The target is the host cell division inhibitor Icd-like protein from Gammaproteobacteria.

Target sequence: MYNWRLSTAVKLAQENFLSGIQIAFDRRTSRPYYIQFSTRCGDTAQLVTAHTQKEKRKIRDFSTRGAALRFLNSRFPGHDTLLSTDVKVVN

Starting nanobody: QVQLQESGGGLVQAGGSLRLSCAASGSSVSSMYVGWYRQAPGKQRELVAVILGGLTRYADSVKGRFTISRDNAKNTVYLQMDSLRPEDTAVYYCNALSLDGDNAEYWGQGTQVTVSS

Folding the sequences together gives this model.
Amino acid sequence: MYNWRLSTAVKLAQENFLSGIQIAFDRRTSRPYYIQFSTRCGDTAQLVTAHTQKEKRKIRDFSTRGAALRFLNSRFPGHDTLLSTDVKVVN
Amino acid sequence: QVQLQESGGGLVQAGGSLRLSCAASGSSVSSMYVGWYRQAPGKQRELVAVILGGLTRYADSVKGRFTISRDNAKNTVYLQMDSLRPEDTAVYYCNALSLDGDNAEYWGQGTQVTVSS
């Protein structure tokens, strides 16, 4: 599982290297929704916050599925076919 | 820190060929997104070709004429440019993005390609 900043994910989407974008759910957190990416090479990544120091980057999380979906529609325009409607649950 | 060194640019007649090299140091190209971009005078920098893992992508203007490849033993990415046209005249830049770890983006200094008629 890789950690990507938004700019990395957008670049790979624009270059047609992503096979999917999905909203994941972790019930153990107060903001349980986060974003994952699948590459056409079979790798997976999760969206993290932007920071110049990578150890300060945190999972970009959301309080609701709707907030996560609005974020994806805003930041990945024209990539609707990559978006999954399913929520992936993480134990 | 990753450093990128382009080479192989020069003057060539239309219909000719050149091979550009992007030699990397400081990290392996096998785990990186590596691309060639070009910028002609007065124009914006544009994507030419990219390689990630086993996948390649090309700008429509170069499909069938240019081939991107990677040699992991030499830590080098190549751009084979065949059937060159005057419109391919530009400074060509190597770009690398670390997908593992810091997502750092690196650029080479550029190499001039000039295609004369």

The structures and outcomes described here are all computed predictions, and none has been measured in an experiment.

## Mutant 1: G53V + G54H + A104G

With G53V + G54H + A104G, computed binding goes down, and the starting nanobody remains the working design. The two CDR2 glycines only graze target C41, while A104 in CDR3 has no stable partner. The loop may need glycine's small size or flexibility, but the mutant cannot be placed reliably enough to tell.

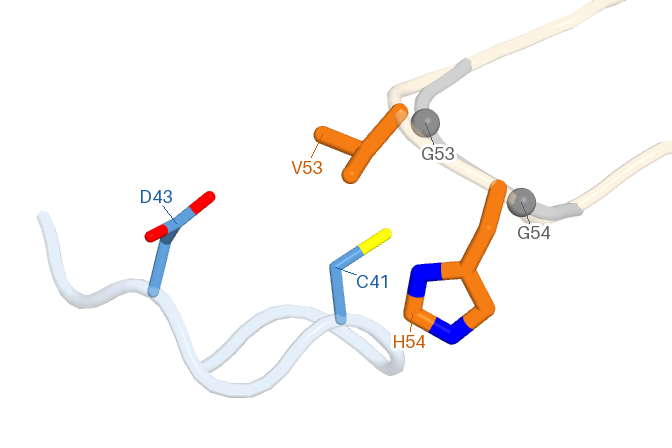
G53V and G54H near target C41 and D43, with old side chains in gray, new ones in orange and target residues in blue. These views use one predicted model apiece and draw its polar contacts as dashes; the discussion ignores those that don't recur across predictions.

## Mutant 2: G54N + L55F + A104M

G54N + L55F + A104M is predicted to bind more weakly and is set aside. In the working design, L55 of CDR2 lies against target F17, R40 and C41. A rigid phenyl ring may fit there less well than leucine, although the mutant's binding geometry is uncertain and it also gives up G54.

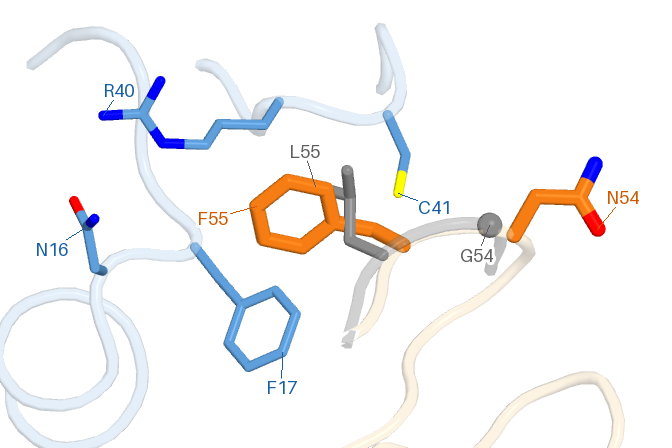
L55F and G54N beside target N16, F17, R40 and C41.

## Mutant 3: Y33P + R57Q + N103D

Y33P + R57Q + N103D leaves computed binding about level and is not kept. In CDR1, Y33 touches target K11, L12, E15 and F17, whereas proline reaches only F17. In CDR2, Q57 adds a hydrogen bond to target N16. In CDR3, D103 forms salt bridges with target R5 and R57, but the hydrogen bonds from binder position 103 to target N3 and from binder D102 to target R57 disappear. Gains and losses plausibly cancel.

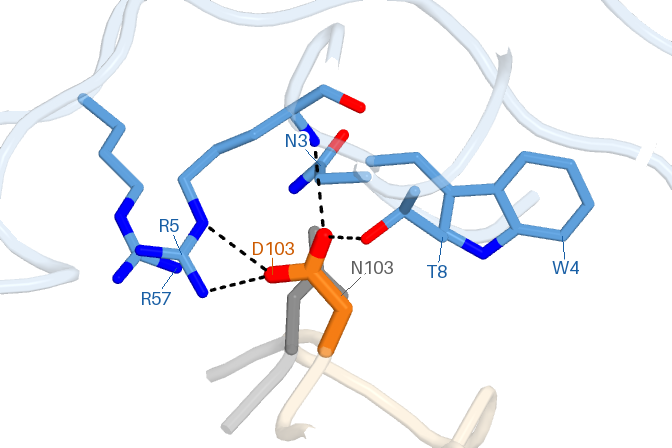
N103D among target N3, W4, R5, T8 and R57.

## Mutant 4: L97R + G101E

The CDR3 swaps L97R + G101E send computed binding sharply down, so the working design stands. Binder L97 lightly brushes target T8 and K11, and binder G101 skims target N3, K54 and R57. No dependable arrangement emerges for the mutant. One possible cause is that arginine brings bulk and positive charge close to target K11.

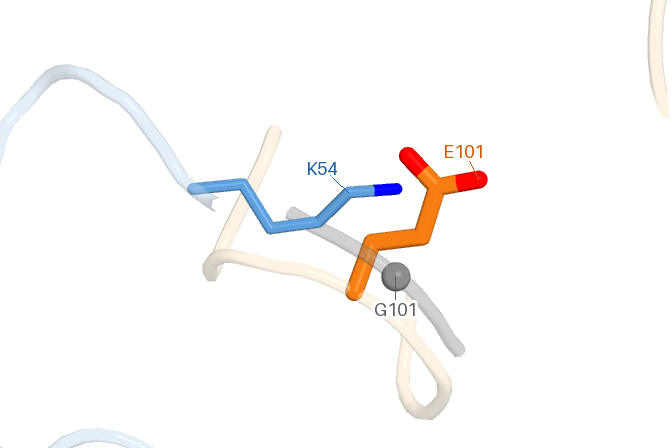
G101E next to target K54.

## Mutant 5: Y33P + D100G

Y33P + D100G is predicted to bind more tightly and becomes the working design. Proline reduces the tyrosine's broad contact to target L12 alone, and glycine in CDR3 nearly lets go of target Y2. Other binder residues adjust: L99 now meets target Y2, and V50 and R57 replace framework L47 against target E15. The smaller residues may let their neighbors settle better, though neither swap can be credited alone.

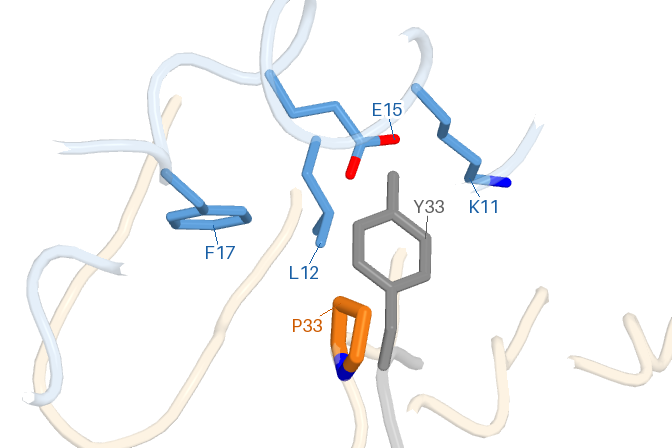
Y33P facing target K11, L12, E15 and F17.

## Mutant 6: L55K + N103E

Under L55K + N103E, computed binding falls steeply, and both swaps are dropped. Binder N103 hydrogen-bonds to target T8 and to the backbone of target N3 and R5, a close arrangement that the longer glutamate may overshoot. Lysine at binder position 55 would also put a positive charge near target R40. Both explanations are inferences, since the mutant has no well-defined placement.

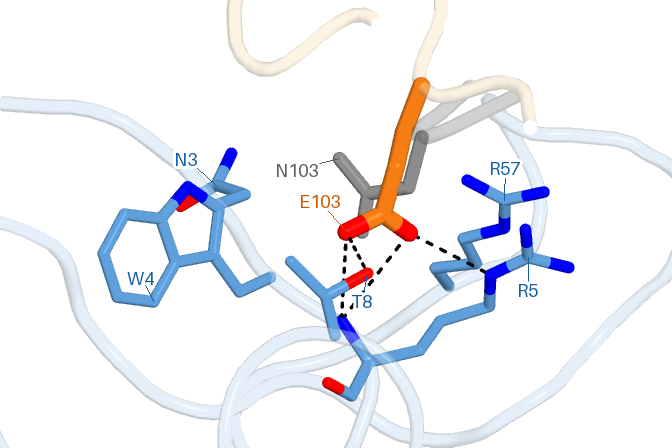
N103E with target N3, W4, R5, T8 and R57.

## Mutant 7: L52Q + D102N

L52Q + D102N lowers computed binding and is not carried forward. In CDR2, Q52 still touches target F17 and C41, but offers a polar amide to these nonpolar side chains. In CDR3, N102 stays against target K54 without aspartate's complementary charge, and loses a backbone hydrogen bond to target R57. Either cost could outweigh the contacts gained elsewhere with target K11, L12 and F17.

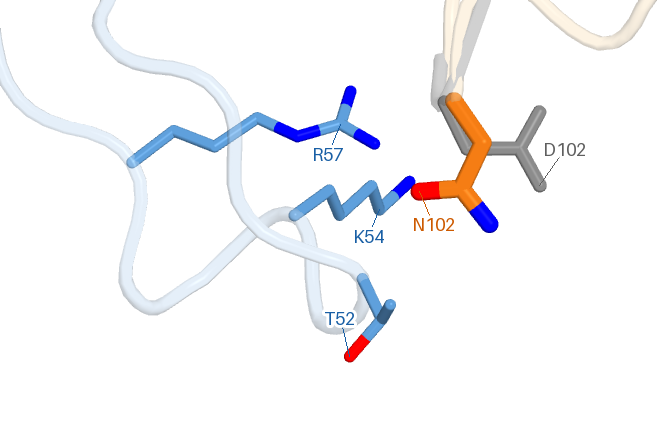
D102N near target T52, K54 and R57.

## Mutant 8: P33R + L55I

P33R + L55I is predicted to bind about as well as the working design, which stays in place. Binder R33 gains a salt bridge with target E15 but approaches the like charge of target K11, which loses its hydrogen bond to binder N95. Binder I55 keeps target F17 and R40 while releasing C41. The new ion pair seems to be offset by the disturbance around the lysine.

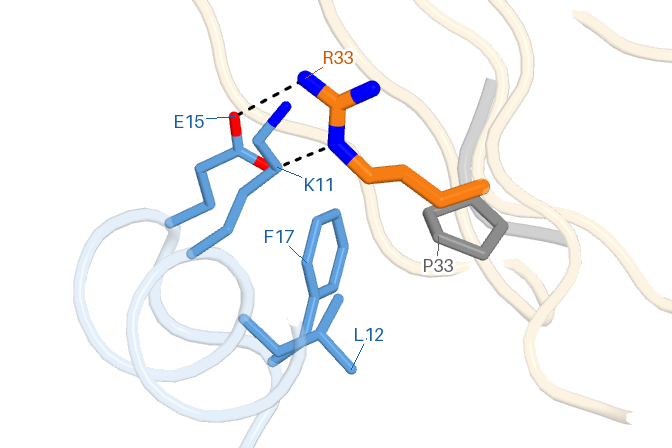
P33R opposite target K11, L12, E15 and F17.

## Mutant 9: L52D + L55Y + E105Q

With L52D + L55Y + E105Q, computed binding goes far down, and the mutant is discarded. Its contacts cannot be assigned with confidence, but the old ones suggest two costs. The CDR2 leucines that cover target F17 and C41 give way to a charge and a large ring, and neutralizing E105 in CDR3 removes the salt bridge with target K11.

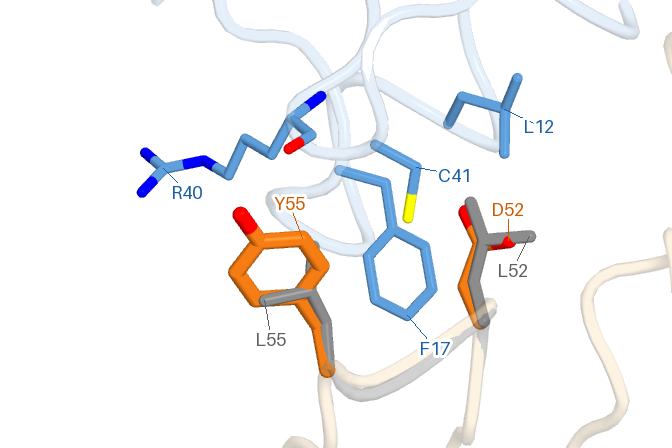
L55Y and L52D, laid onto the working design's pose, with target L12, F17, R40 and C41.

## Mutant 10: N95D + E105D

N95D + E105D is predicted to bind much more weakly and is left behind. Both CDR3 positions engage target K11, N95 through a hydrogen bond and E105 through a salt bridge. More negative charge near a lysine looks attractive, yet the mutant finds no convincing fit. Perhaps D105 is too short to reach, or D95 pays too much for shedding water.

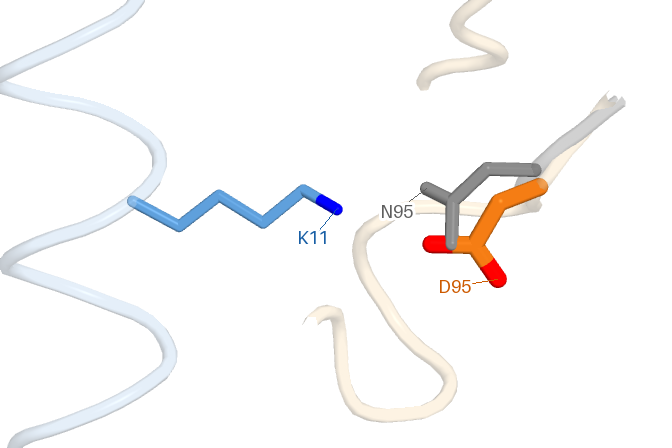
N95D, overlaid on the working design's pose, beside target K11.

## Mutant 11: G53P + N95R

G53P + N95R brings a large drop in computed binding, leaving the working design unchanged. Arginine replaces a hydrogen-bond partner of target K11 with a long side chain of like charge, and proline restricts the CDR2 backbone near target C41. Either could be disruptive, and the modelled complex is too uncertain to separate them.

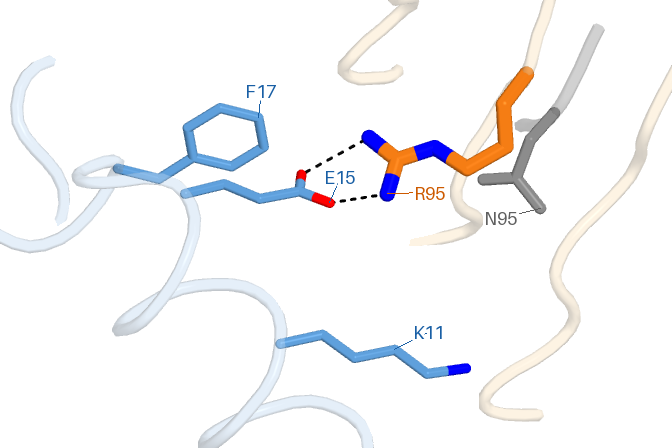
N95R near target K11, E15 and F17.

## Mutant 12: I51F + G101D

For I51F + G101D, predicted binding is far weaker, and neither swap is retained. Position 51 in CDR2 only grazes target F17 before and after. Binder D101 gains hydrogen bonds to target N3 and R57 and leans on K54, while binder L99 loses target Y2 and binder D102 loses target K54. These exchanges do not explain so large a fall.

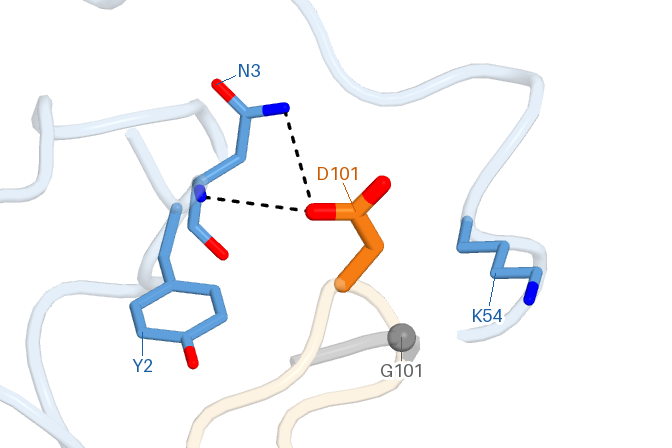
G101D among target Y2, N3 and K54.

## Mutant 13: L55R + G101E

L55R + G101E takes computed binding a long way down and is rejected. Binder R55 still touches target F17 but loses C41 and sits close to the positive R40. Binder E101 gains a backbone hydrogen bond to target R57, while binder L99 loses side-chain contact with target Y2 and W4, and binder D102 leaves target K54. Charge repulsion and a loosened CDR3 may both contribute.

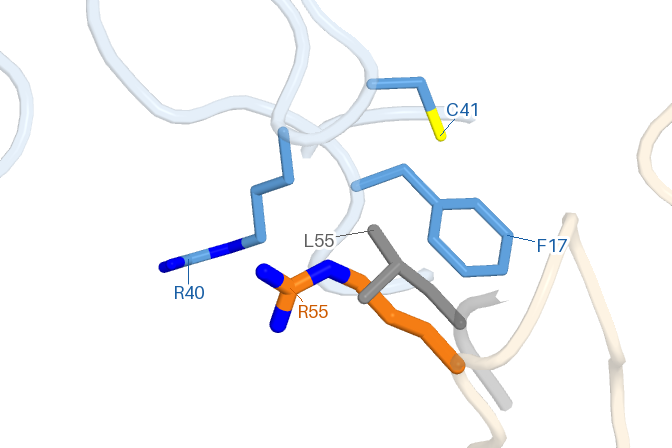
L55R beside target F17, R40 and C41.

## Mutant 14: V50I + L52V

The CDR2 mutant V50I + L52V is predicted to bind far more weakly, so the working design holds. Binder V50 rests against target E15 and F17, and binder L52 against target F17 and C41. The swaps preserve hydrophobic character, yet no reliable complex results. Shape probably matters around target F17, where isoleucine may crowd and valine may fall short.

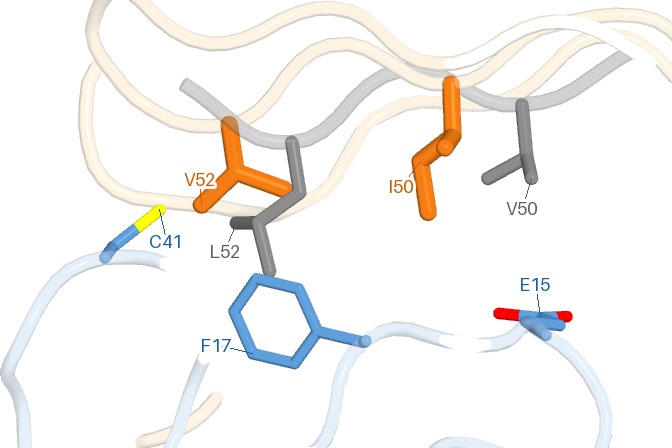
L52V and V50I around target E15, F17 and C41.

## Mutant 15: L55I + L99M + D102S

With L55I + L99M + D102S, computed binding goes up, and all three swaps enter the working design. Binder I55 holds target F17 and R40, and binder M99 preserves leucine's contacts with target Y2, W4 and L12. Binder S102 keeps only the backbone hydrogen bond to target R57.

The gains appear elsewhere: binder P33 reaches target F17, binder L97 reaches target L12, and binder R57 hydrogen-bonds to the backbone of target Q14. Flexible methionine and small serine may help the loops seat, but no single swap is isolated.

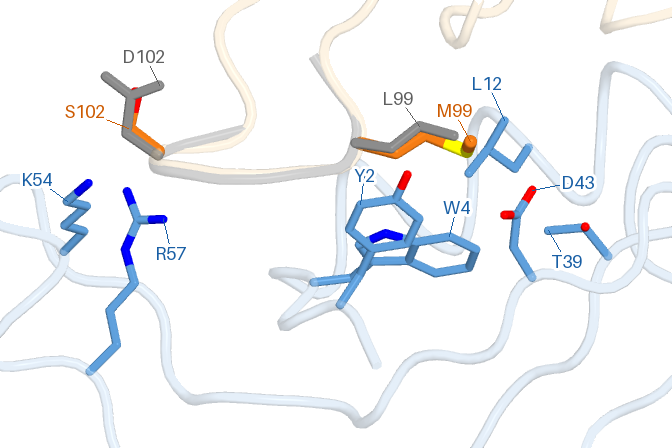
L99M and D102S with target Y2, W4, L12, K54 and R57.

## Mutant 16: R57N + G101P

R57N + G101P is predicted to bind more tightly and is adopted. Binder N57 hydrogen-bonds to the backbone of target E15 instead of Q14, and touches N16. Binder P101 rests against target K54 and forms a backbone hydrogen bond with target R57, both of which glycine only skimmed, although binder N103 loses contact with target W4. D101 and E101 make that hydrogen bond too in mutants that fare badly, so any benefit from proline more likely comes from stiffening the loop without adding charge.

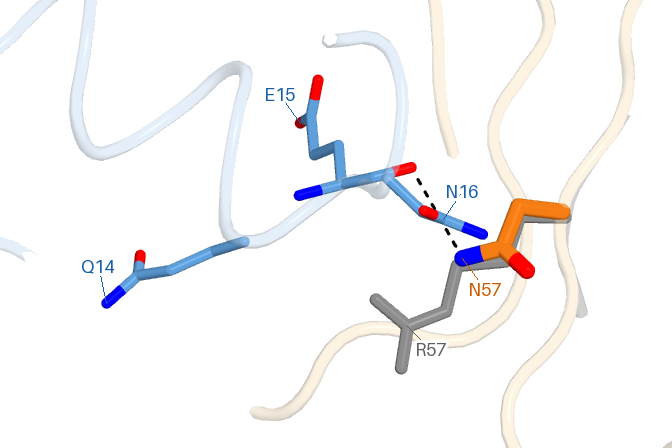
R57N alongside target Q14, E15 and N16.

## The resulting design

Mutant 16 is the best design overall and is predicted to bind far more tightly than the starting nanobody. It carries Y33P + L55I + R57N + L99M + D100G + G101P + D102S.

Final sequence: QVQLQESGGGLVQAGGSLRLSCAASGSSVSSMPVGWYRQAPGKQRELVAVILGGITNYADSVKGRFTISRDNAKNTVYLQMDSLRPEDTAVYYCNALSMGPSNAEYWGQGTQVTVSS

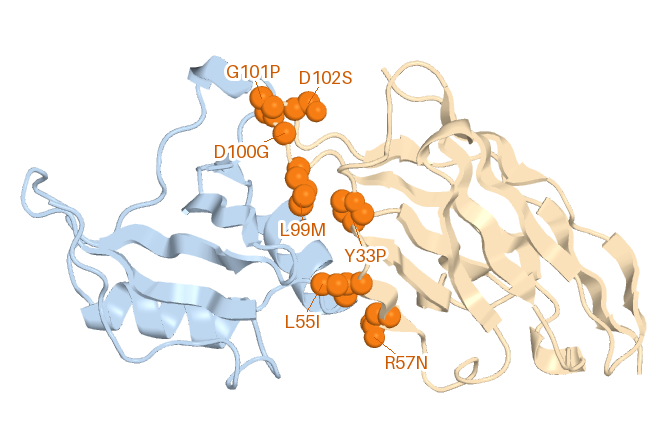
The whole final complex, with the target in pale blue, the binder in pale orange and side chains that differ from the start as orange spheres.

The predictions favor closely fitted nonpolar side chains over target L12, F17 and C41, supplied by binder P33, V50, L52, I55 and L97. Binder M99 extends this cover to target Y2 and W4. Around target K11, they favor keeping binder N95 and E105, together with framework Y37, which hydrogen-bonds to target K11 and E15. Short amides suit the target's exposed backbone, with binder N57 at target E15 and binder N103 at target N3 and R5. Compact, uncharged residues suit binder positions 100 to 102, despite the nearby target K54 and R57.

Because every mutant combines swaps, the cautions rest on patterns. On the binder, the predictions disfavor aromatic or positive side chains at 55, polar or shorter ones at 52, charge at 95, acids at 101, and replacement of G53, G54 or E105. They favor a binder that matches the shape of the target's nonpolar surface and preserves its polar contacts over one that simply adds complementary charge.